Side-chain substitutions in a nanobody designed against toxin Doc

The target was toxin Doc: MIGSKKEKSITQRRYSMEKFIVKRIIEIHDDIIKEYGGTSGLLTQGTLELLVYKVNREKDVFKQAALTLHTIAAQHPFFDGNKRTAFATAENILRDAGYYLHVDDDEVVNLMQKIAEYKCIVKTIEKWIREKAKATSGPIF

The starting nanobody, numbered sequentially along its chain, was: DVQLVESGGGLVQPGGSLRLSCAASESISGFYLMAWYRQGPGEQRELVAVITMFGFTNYADSVKGRFTISRDNAKNMVYLLMSNLRPEDTAVYYCNRPNSEPWGQGTQVTVSS

Predicted complex (target, then binder):
């Protein structure tokens, strides 16, 4: 009936870090407001709950990040800081899977503006992420 | 144009430590990604470490576990703490953003016995 849960050590849990849950997204948002200003506040918790449900069912990490960018940046679950929160949360997902986005400021601003204007669907965002993602470990020359 | 001035290099023995600094002429809080690069004698410039505006870091495999990148947005500073230095780490070190053209003069790190 009940087995031991010794498959993951404490060290492995730290490398996997945060579960994807609504509380973590709110914590990221609070950090964003503290650093960049604006009014803290969650307008639609249901948007975040649905996002968490979809992301946890999706196995492709790049699609998980794309869903996160699209949902938060386009649907504005927060009072302020939706674009930055969207990007920081998606980056958190990618880093947990061993990736980071190697992009410049203009690329980020242009993408996030298109999403907020409903000019960029999830599939297009996923393609962009795949093109810009770099593994956090790589071969030595 | 944002000017980036590297400092903190020097001559150290193998196994030694140095902290490199990168001073920016403008606020860095809005810059998504800051990075350290290095260029050894006769070599191409290579990426050493990156840090995003949200604090996530990545390192070249050759320096992972020995180097630490950090940023202090309030001071407009980016740092590279280098530990357990090896002769292979000898290079001019540069701070920059991806796809940004003006490179600073860099700071020389020389690791020799």

Nothing was measured experimentally; all structures and binding effects were computational predictions.

The first variant was p.Gly30Asn + p.Phe56Ala + p.Pro98Leu. Gly30 (CDR1) had grazed target Asp105, Phe56 (CDR2) had rested on target Glu91, Asn92 and Arg95, and Pro98 (CDR3) had skimmed target His102, Val103 and Asp104. Once these substitutions were made, the predicted interaction strengthened, and this became the template. Asn30 hydrogen-bonded to target Arg84, Ala56 kept only Arg95, and Leu98 settled against the loop that proline had skimmed. Fuller packing may have helped, but no substitution could be credited alone.

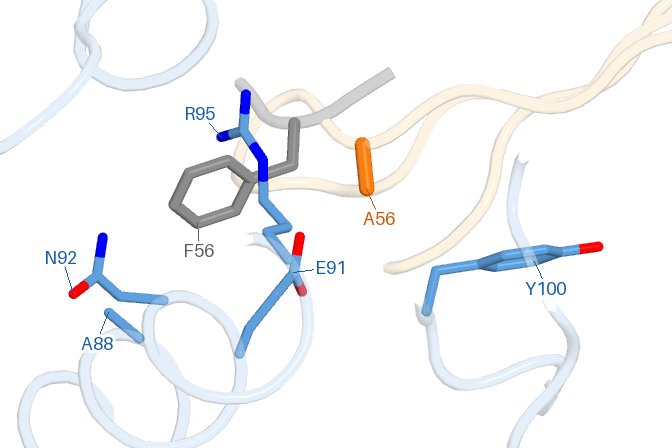
Close-up of p.Phe56Ala near target Glu91, Asn92 and Arg95, with the old side chain gray, the new one orange and target residues blue. Dashes in these pictures mark polar contacts in a single prediction; the text goes by what most predictions agree on, which may be fewer bonds.

Next came p.Tyr32Phe + p.Val50Trp + p.Thr52Lys. Tyr32 (CDR1) had nestled among target Phe87, Val103 and Val108, hydrogen-bonding to Glu91 and the Leu101 backbone. In CDR2, Val50 had touched target Tyr100 and Ile140, and Thr52 had also bonded to Glu91. For this variant, predicted binding deteriorated sharply. No reliable complex emerged, perhaps because both hydroxyl partners of Glu91 were gone.

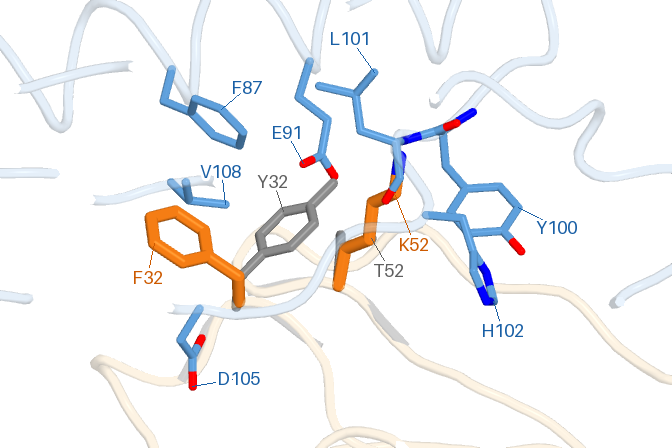
p.Tyr32Phe + p.Thr52Lys, overlaid on the template's pose near target Phe87 and Glu91.

In p.Asn30Asp + p.Val50Pro + p.Leu98Pro, the residues replaced had contacted target Arg84, the Tyr100/Ile140 pair and the His102–Asp104 loop, respectively. This variant was predicted to bind much less strongly than the template. Asp30 formed a salt bridge with Arg84, but Pro50 kept only Tyr100 and Pro98 only Asp104. Lost packing, or proline distorting the backbone, probably outweighed the new charge pair.

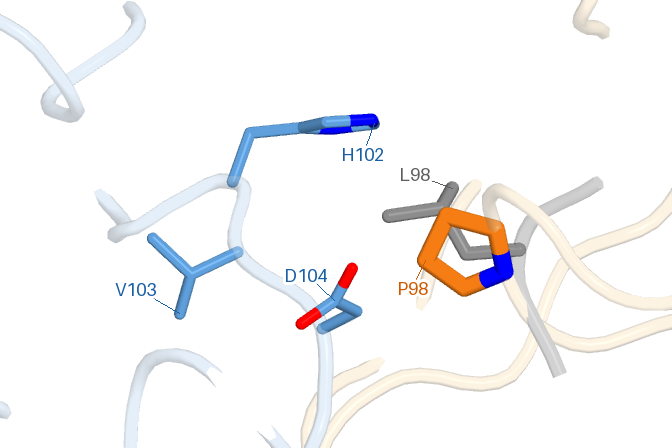
p.Leu98Pro beside target His102, Val103 and Asp104.

The variant p.Ser29Asn + p.Tyr32Ala + p.Leu33Asn altered CDR1, where Ser29 had contacted target Tyr36, Tyr32 had reached Phe87 and Glu91, and Leu33 had lain on His102 and Val103. With these changes, the predicted interaction was severely undermined. Docking became uncertain, plausibly because much nonpolar surface had been removed.

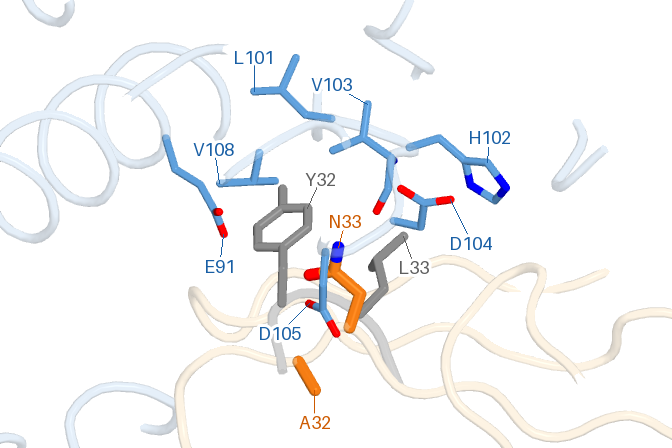
p.Tyr32Ala + p.Leu33Asn, overlaid on the template's pose near target Glu91, His102 and Val103.

Alone, p.Tyr32Trp replaced the ring that had both packed against the target and hydrogen-bonded to its Glu91 and Leu101. For this variant, predicted binding deteriorated. Trp32 still touched target Phe87 and Val108 and kept the backbone bond to Asp105, but lost both side-chain hydrogen bonds. The site apparently favored tyrosine's shape and hydroxyl over a larger aromatic ring.

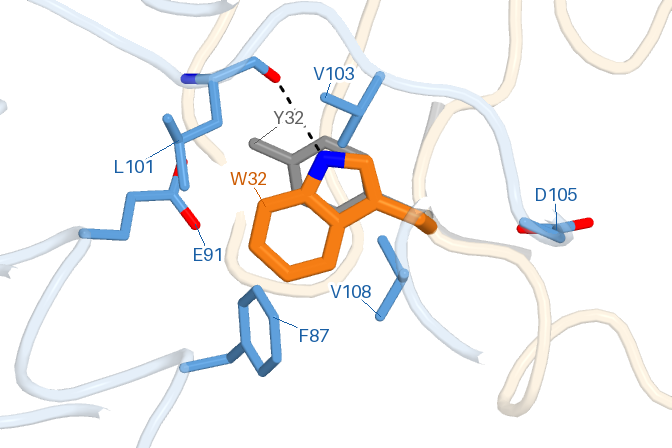
p.Tyr32Trp among target Phe87, Glu91, Leu101 and Val108.

With p.Tyr32Arg + p.Asn58Leu + p.Arg97Leu, that tyrosine changed along with Asn58 (CDR2), which had hydrogen-bonded to the backbone of target Gly138 and Pro139, and Arg97 (CDR3), salt-bridged to target Asp105. Binding was computed to be far weaker than the template's. No dependable pose remained; leucine could supply neither polar interaction, and arginine probably suited the greasy site poorly.

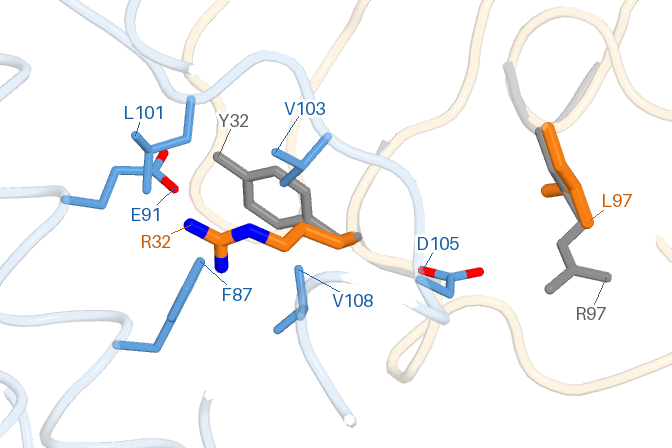
p.Tyr32Arg + p.Arg97Leu, overlaid on the template's pose near target Phe87, Glu91 and Asp105.

Next, p.Asn30Ser + p.Ala56Tyr + p.Leu98Tyr replaced residues touching target Arg84, Arg95 and the His102–Asp104 loop, respectively. Once they were changed, the predicted interaction weakened greatly. The binder could not be placed reliably. Crowding was possible, although the starting design had accommodated phenylalanine at position 56.

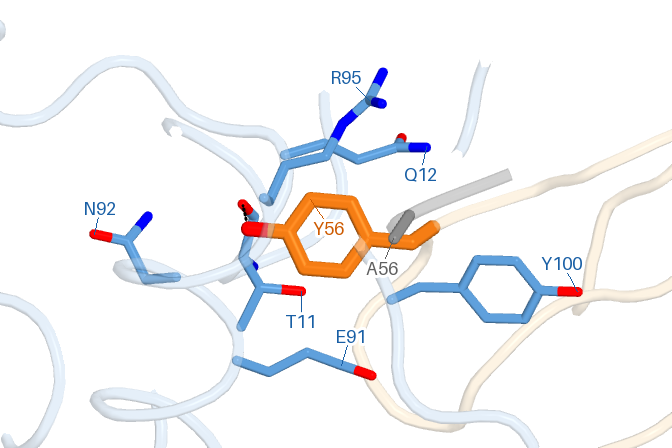
p.Ala56Tyr near target Glu91, Asn92 and Arg95.

In p.Met53Lys + p.Asn58Gln, Met53 (CDR2) had only brushed target Ile10, Thr11 and Tyr36, while Asn58 had bonded to the Gly138–Pro139 backbone. For this pair, modelled binding deteriorated steeply. No convincing complex formed. The longer amide may have overshot its partners, or lysine's charge may have been unwelcome.

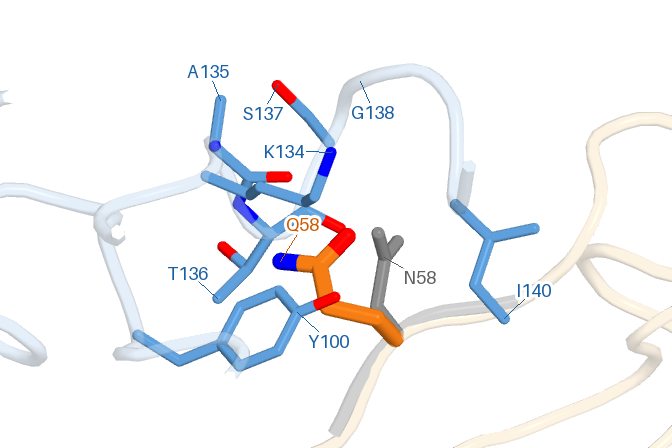
p.Asn58Gln, overlaid on the template's pose near target Tyr100, Thr136 and Gly138.

The variant p.Leu33Asn + p.Leu98Pro exchanged two leucines that had both covered target His102 and Val103. It was predicted to bind far less strongly than the template. Its placement was uncertain, suggesting that this target loop needed nonpolar cover.

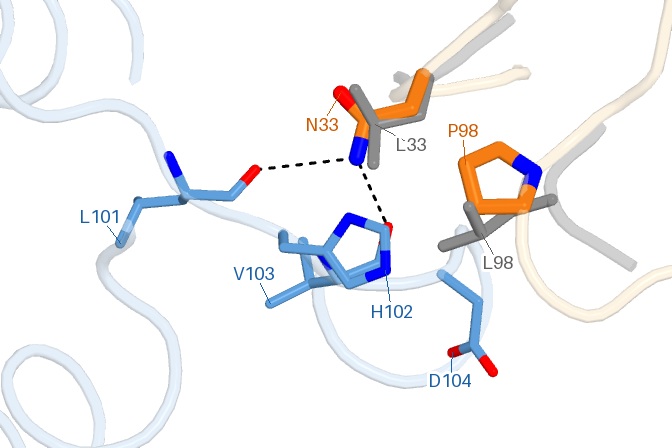
p.Leu33Asn + p.Leu98Pro beside target His102, Val103 and Asp104.

Then p.Thr57Ser removed a methyl group from a CDR2 residue that had scarcely reached target Thr136. Once it was made, the predicted interaction was undermined. Ser57 stayed equally peripheral, while neighboring Asn58 traded a backbone bond with target Pro139 for one with Ala135. Threonine's branch may have steadied this stretch of the binder.

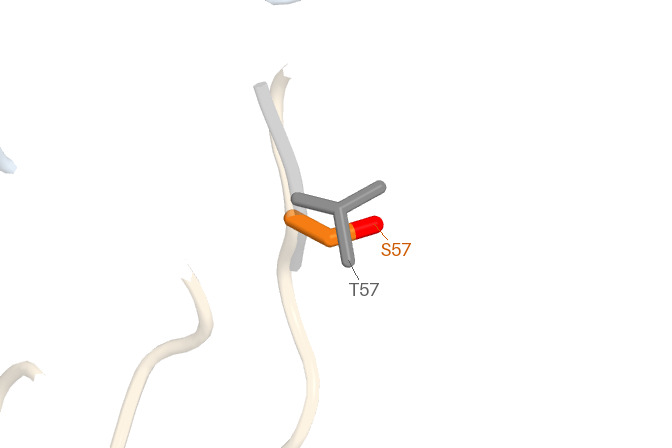
p.Thr57Ser, with no target residue close enough to draw.

In p.Leu33Gln + p.Met53Leu + p.Ala56Ile, Leu33 had covered target His102 and Val103, Met53 had grazed Ile10, Thr11 and Tyr36, and Ala56 had touched Arg95. For this variant, predicted binding fell steeply. No trustworthy pose was found. A polar residue at position 33 was again a suspect, though it was not tested alone.

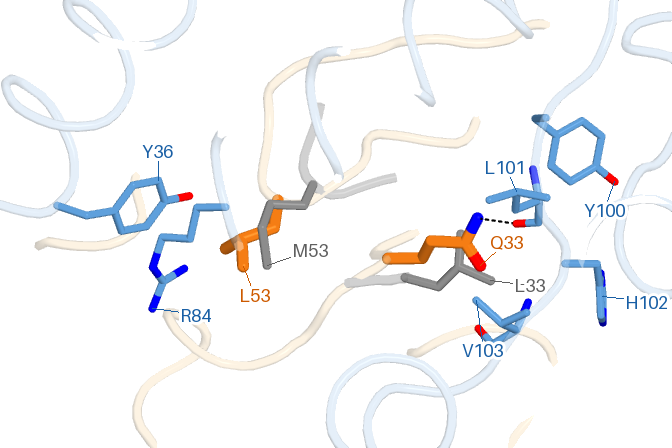
p.Leu33Gln + p.Met53Leu near target Tyr36, His102 and Val103.

The combination p.Tyr32Leu + p.Met53Gln + p.Asn58Trp replaced the hydrogen-bond partners of target Glu91 and Gly138, plus the loosely engaged methionine. The variant was expected to bind much more weakly than the template. It had no well-defined pose, consistent with the loss of polar anchors at two separate sites.

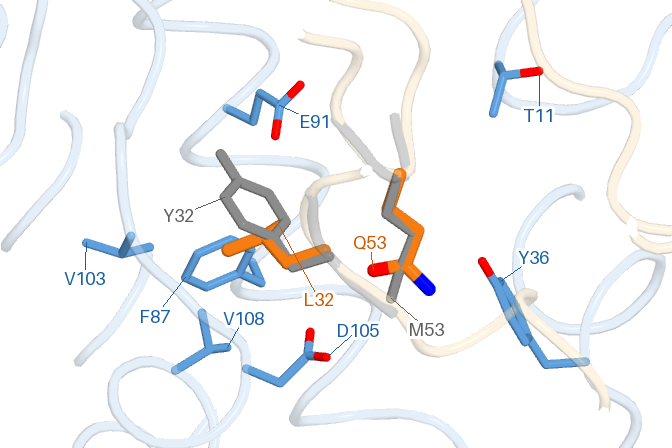
p.Tyr32Leu + p.Met53Gln, overlaid on the template's pose near target Tyr36, Phe87 and Glu91.

By itself, p.Ala56Glu put an acid where alanine had rested on target Arg95. Once it was made, the predicted interaction was severely undermined. No reliable complex, and so no salt bridge, could be identified. Because both phenylalanine and alanine had docked, charge seemed a likelier cause than size, perhaps through repulsion from target Glu91.

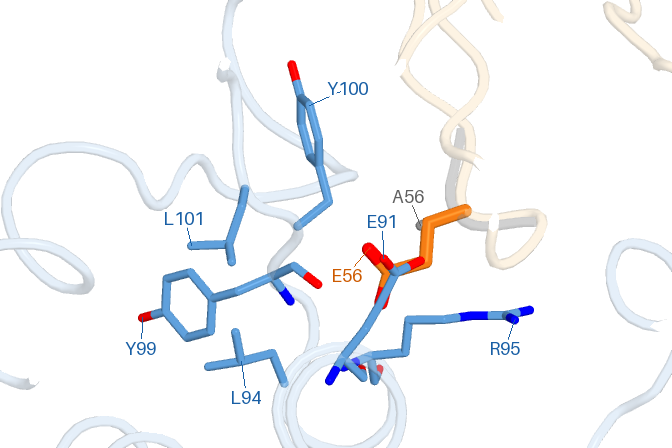
p.Ala56Glu, overlaid on the template's pose near target Glu91 and Arg95.

In p.Met53Leu + p.Glu101Arg, Met53 had lightly touched target Ile10, Thr11 and Tyr36, and the binder's Glu101 (CDR3) had made no lasting contact. For this variant, predicted binding deteriorated greatly. Docking became uncertain, which those sparse contacts did not explain.

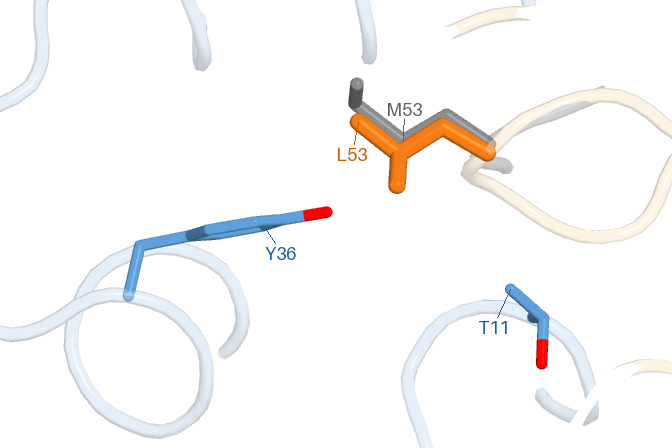
p.Met53Leu, overlaid on the template's pose near target Thr11 and Tyr36.

The substitution p.Leu33Ile moved the branch point of a side chain lying on target His102 and Val103. The variant was predicted to bind more strongly and became the template. Ile33 kept only His102, and framework Lys64 lost a bond to target Gly138, so contacts did not explain the gain. Isoleucine may have stiffened the local backbone while staying nonpolar.

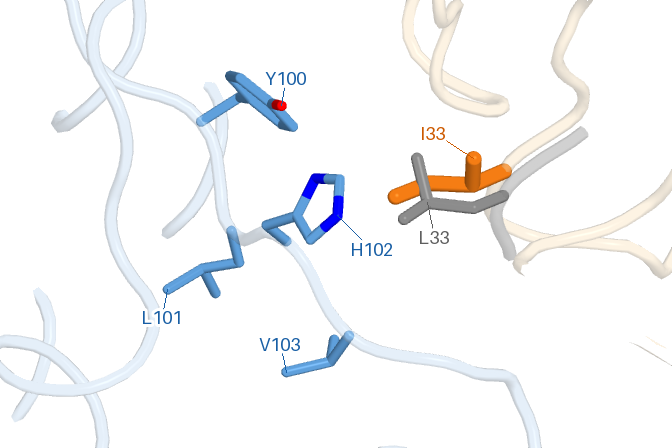
p.Leu33Ile beside target Tyr100, His102 and Val103.

Next, p.Gly55Gln added a side chain in CDR2, where glycine's backbone had hydrogen-bonded to target Arg95. With it in place, the predicted interaction weakened sharply. Gln55 only grazed Arg95, and the binder's Phe54 and Arg71 lost contact with target Ile10 and Thr11, respectively. The turn probably required a backbone shape that glycine adopts most easily.

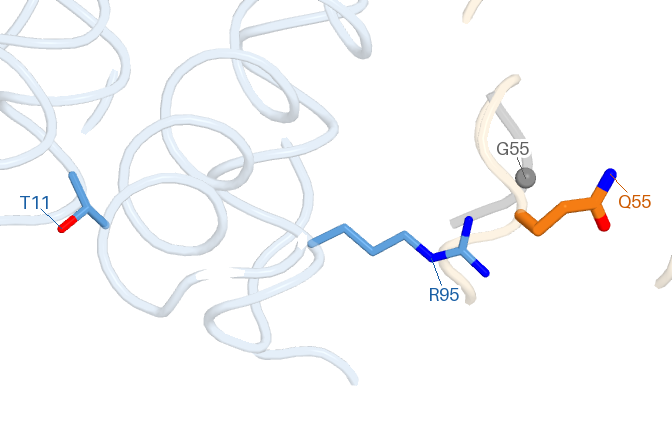
p.Gly55Gln near target Thr11 and Arg95.

The variant p.Met53Ile + p.Phe54His + p.Tyr59Pro changed CDR2. Met53 had been loosely engaged, Phe54 had pressed on target Ile10, Phe87, Ala88 and Glu91, and Tyr59 had lain along Ser137–Pro139, with a backbone bond to Ser137. For this variant, modelled binding deteriorated severely. No credible pose emerged; histidine may have been too polar, and proline lacks a backbone hydrogen to donate.

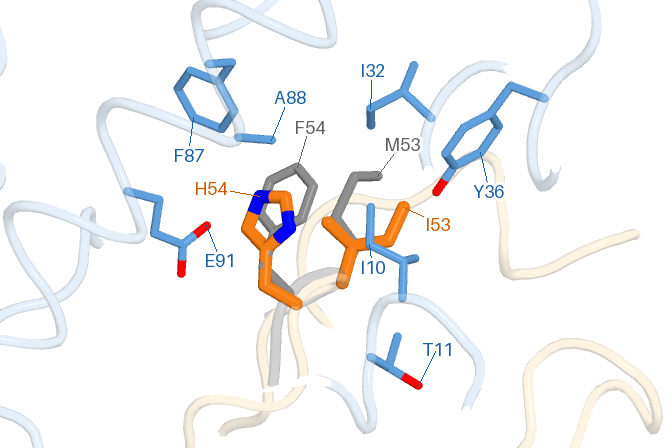
p.Met53Ile + p.Phe54His, overlaid on the template's pose near target Ile10, Phe87 and Ala88.

In p.Met53Leu + p.Tyr59Ile, the residues replaced were again the methionine brushing target Ile10, Thr11 and Tyr36 and the tyrosine along Ser137–Pro139. The variant was predicted to bind more strongly and became the template. Leu53 packed against target Ile10 and made a backbone bond to Thr11, while Ile59 just reached Ile140. The binder's Ser29 gained a bond to target Glu35, and Asn30 lost its bond to Arg84. Closer packing may have helped, but Leu53 had also appeared in much weaker variants and could not take sole credit.

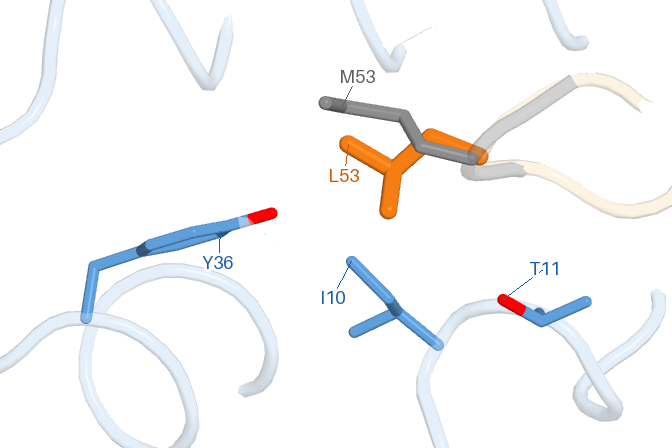
p.Met53Leu beside target Ile10, Thr11 and Tyr36.

That template was the best design overall, predicted to bind far better than the start. It carried p.Gly30Asn + p.Leu33Ile + p.Met53Leu + p.Phe56Ala + p.Tyr59Ile + p.Pro98Leu.

Its sequence was: DVQLVESGGGLVQPGGSLRLSCAASESISNFYIMAWYRQGPGEQRELVAVITLFGATNIADSVKGRFTISRDNAKNMVYLLMSNLRPEDTAVYYCNRLNSEPWGQGTQVTVSS

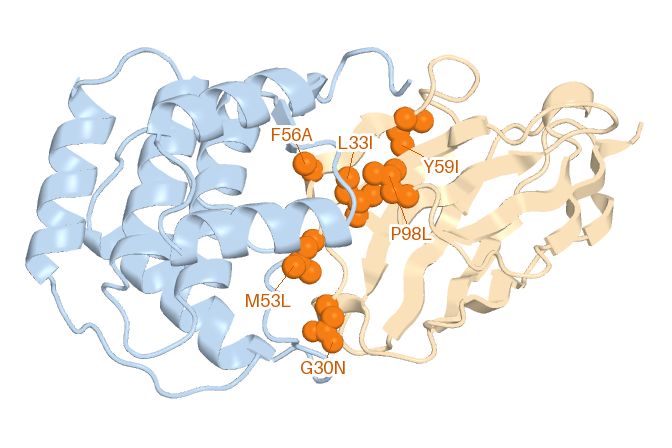
The final complex, with the target pale blue, the binder pale orange and side chains differing from the start as orange spheres.

The predictions favored an interface built around target Phe87 and Glu91, with tyrosine at binder position 32 supplying both ring and hydroxyl, Phe54 adding packing and Thr52 another hydrogen bond. Branched nonpolar residues suited the flanks: binder Ile33 and Leu98 on the target's Tyr100–Asp104 stretch, Val50 on Tyr100 and Ile140, and Leu53 on Ile10. Near target Arg95, they favored glycine at binder position 55 and a small, uncharged residue at 56, followed by threonine at 57. The best design also kept Asn58 bonded to the target's C-terminal backbone and Arg97 paired with target Asp105, though neither was tested alone.

The predictions disfavored Trp32, Gln55, Glu56 and Ser57 individually. Less certainly, since these came only in combinations, they argued against other replacements of Tyr32, polar residues at binder position 33, and proline at 50, 59 or 98.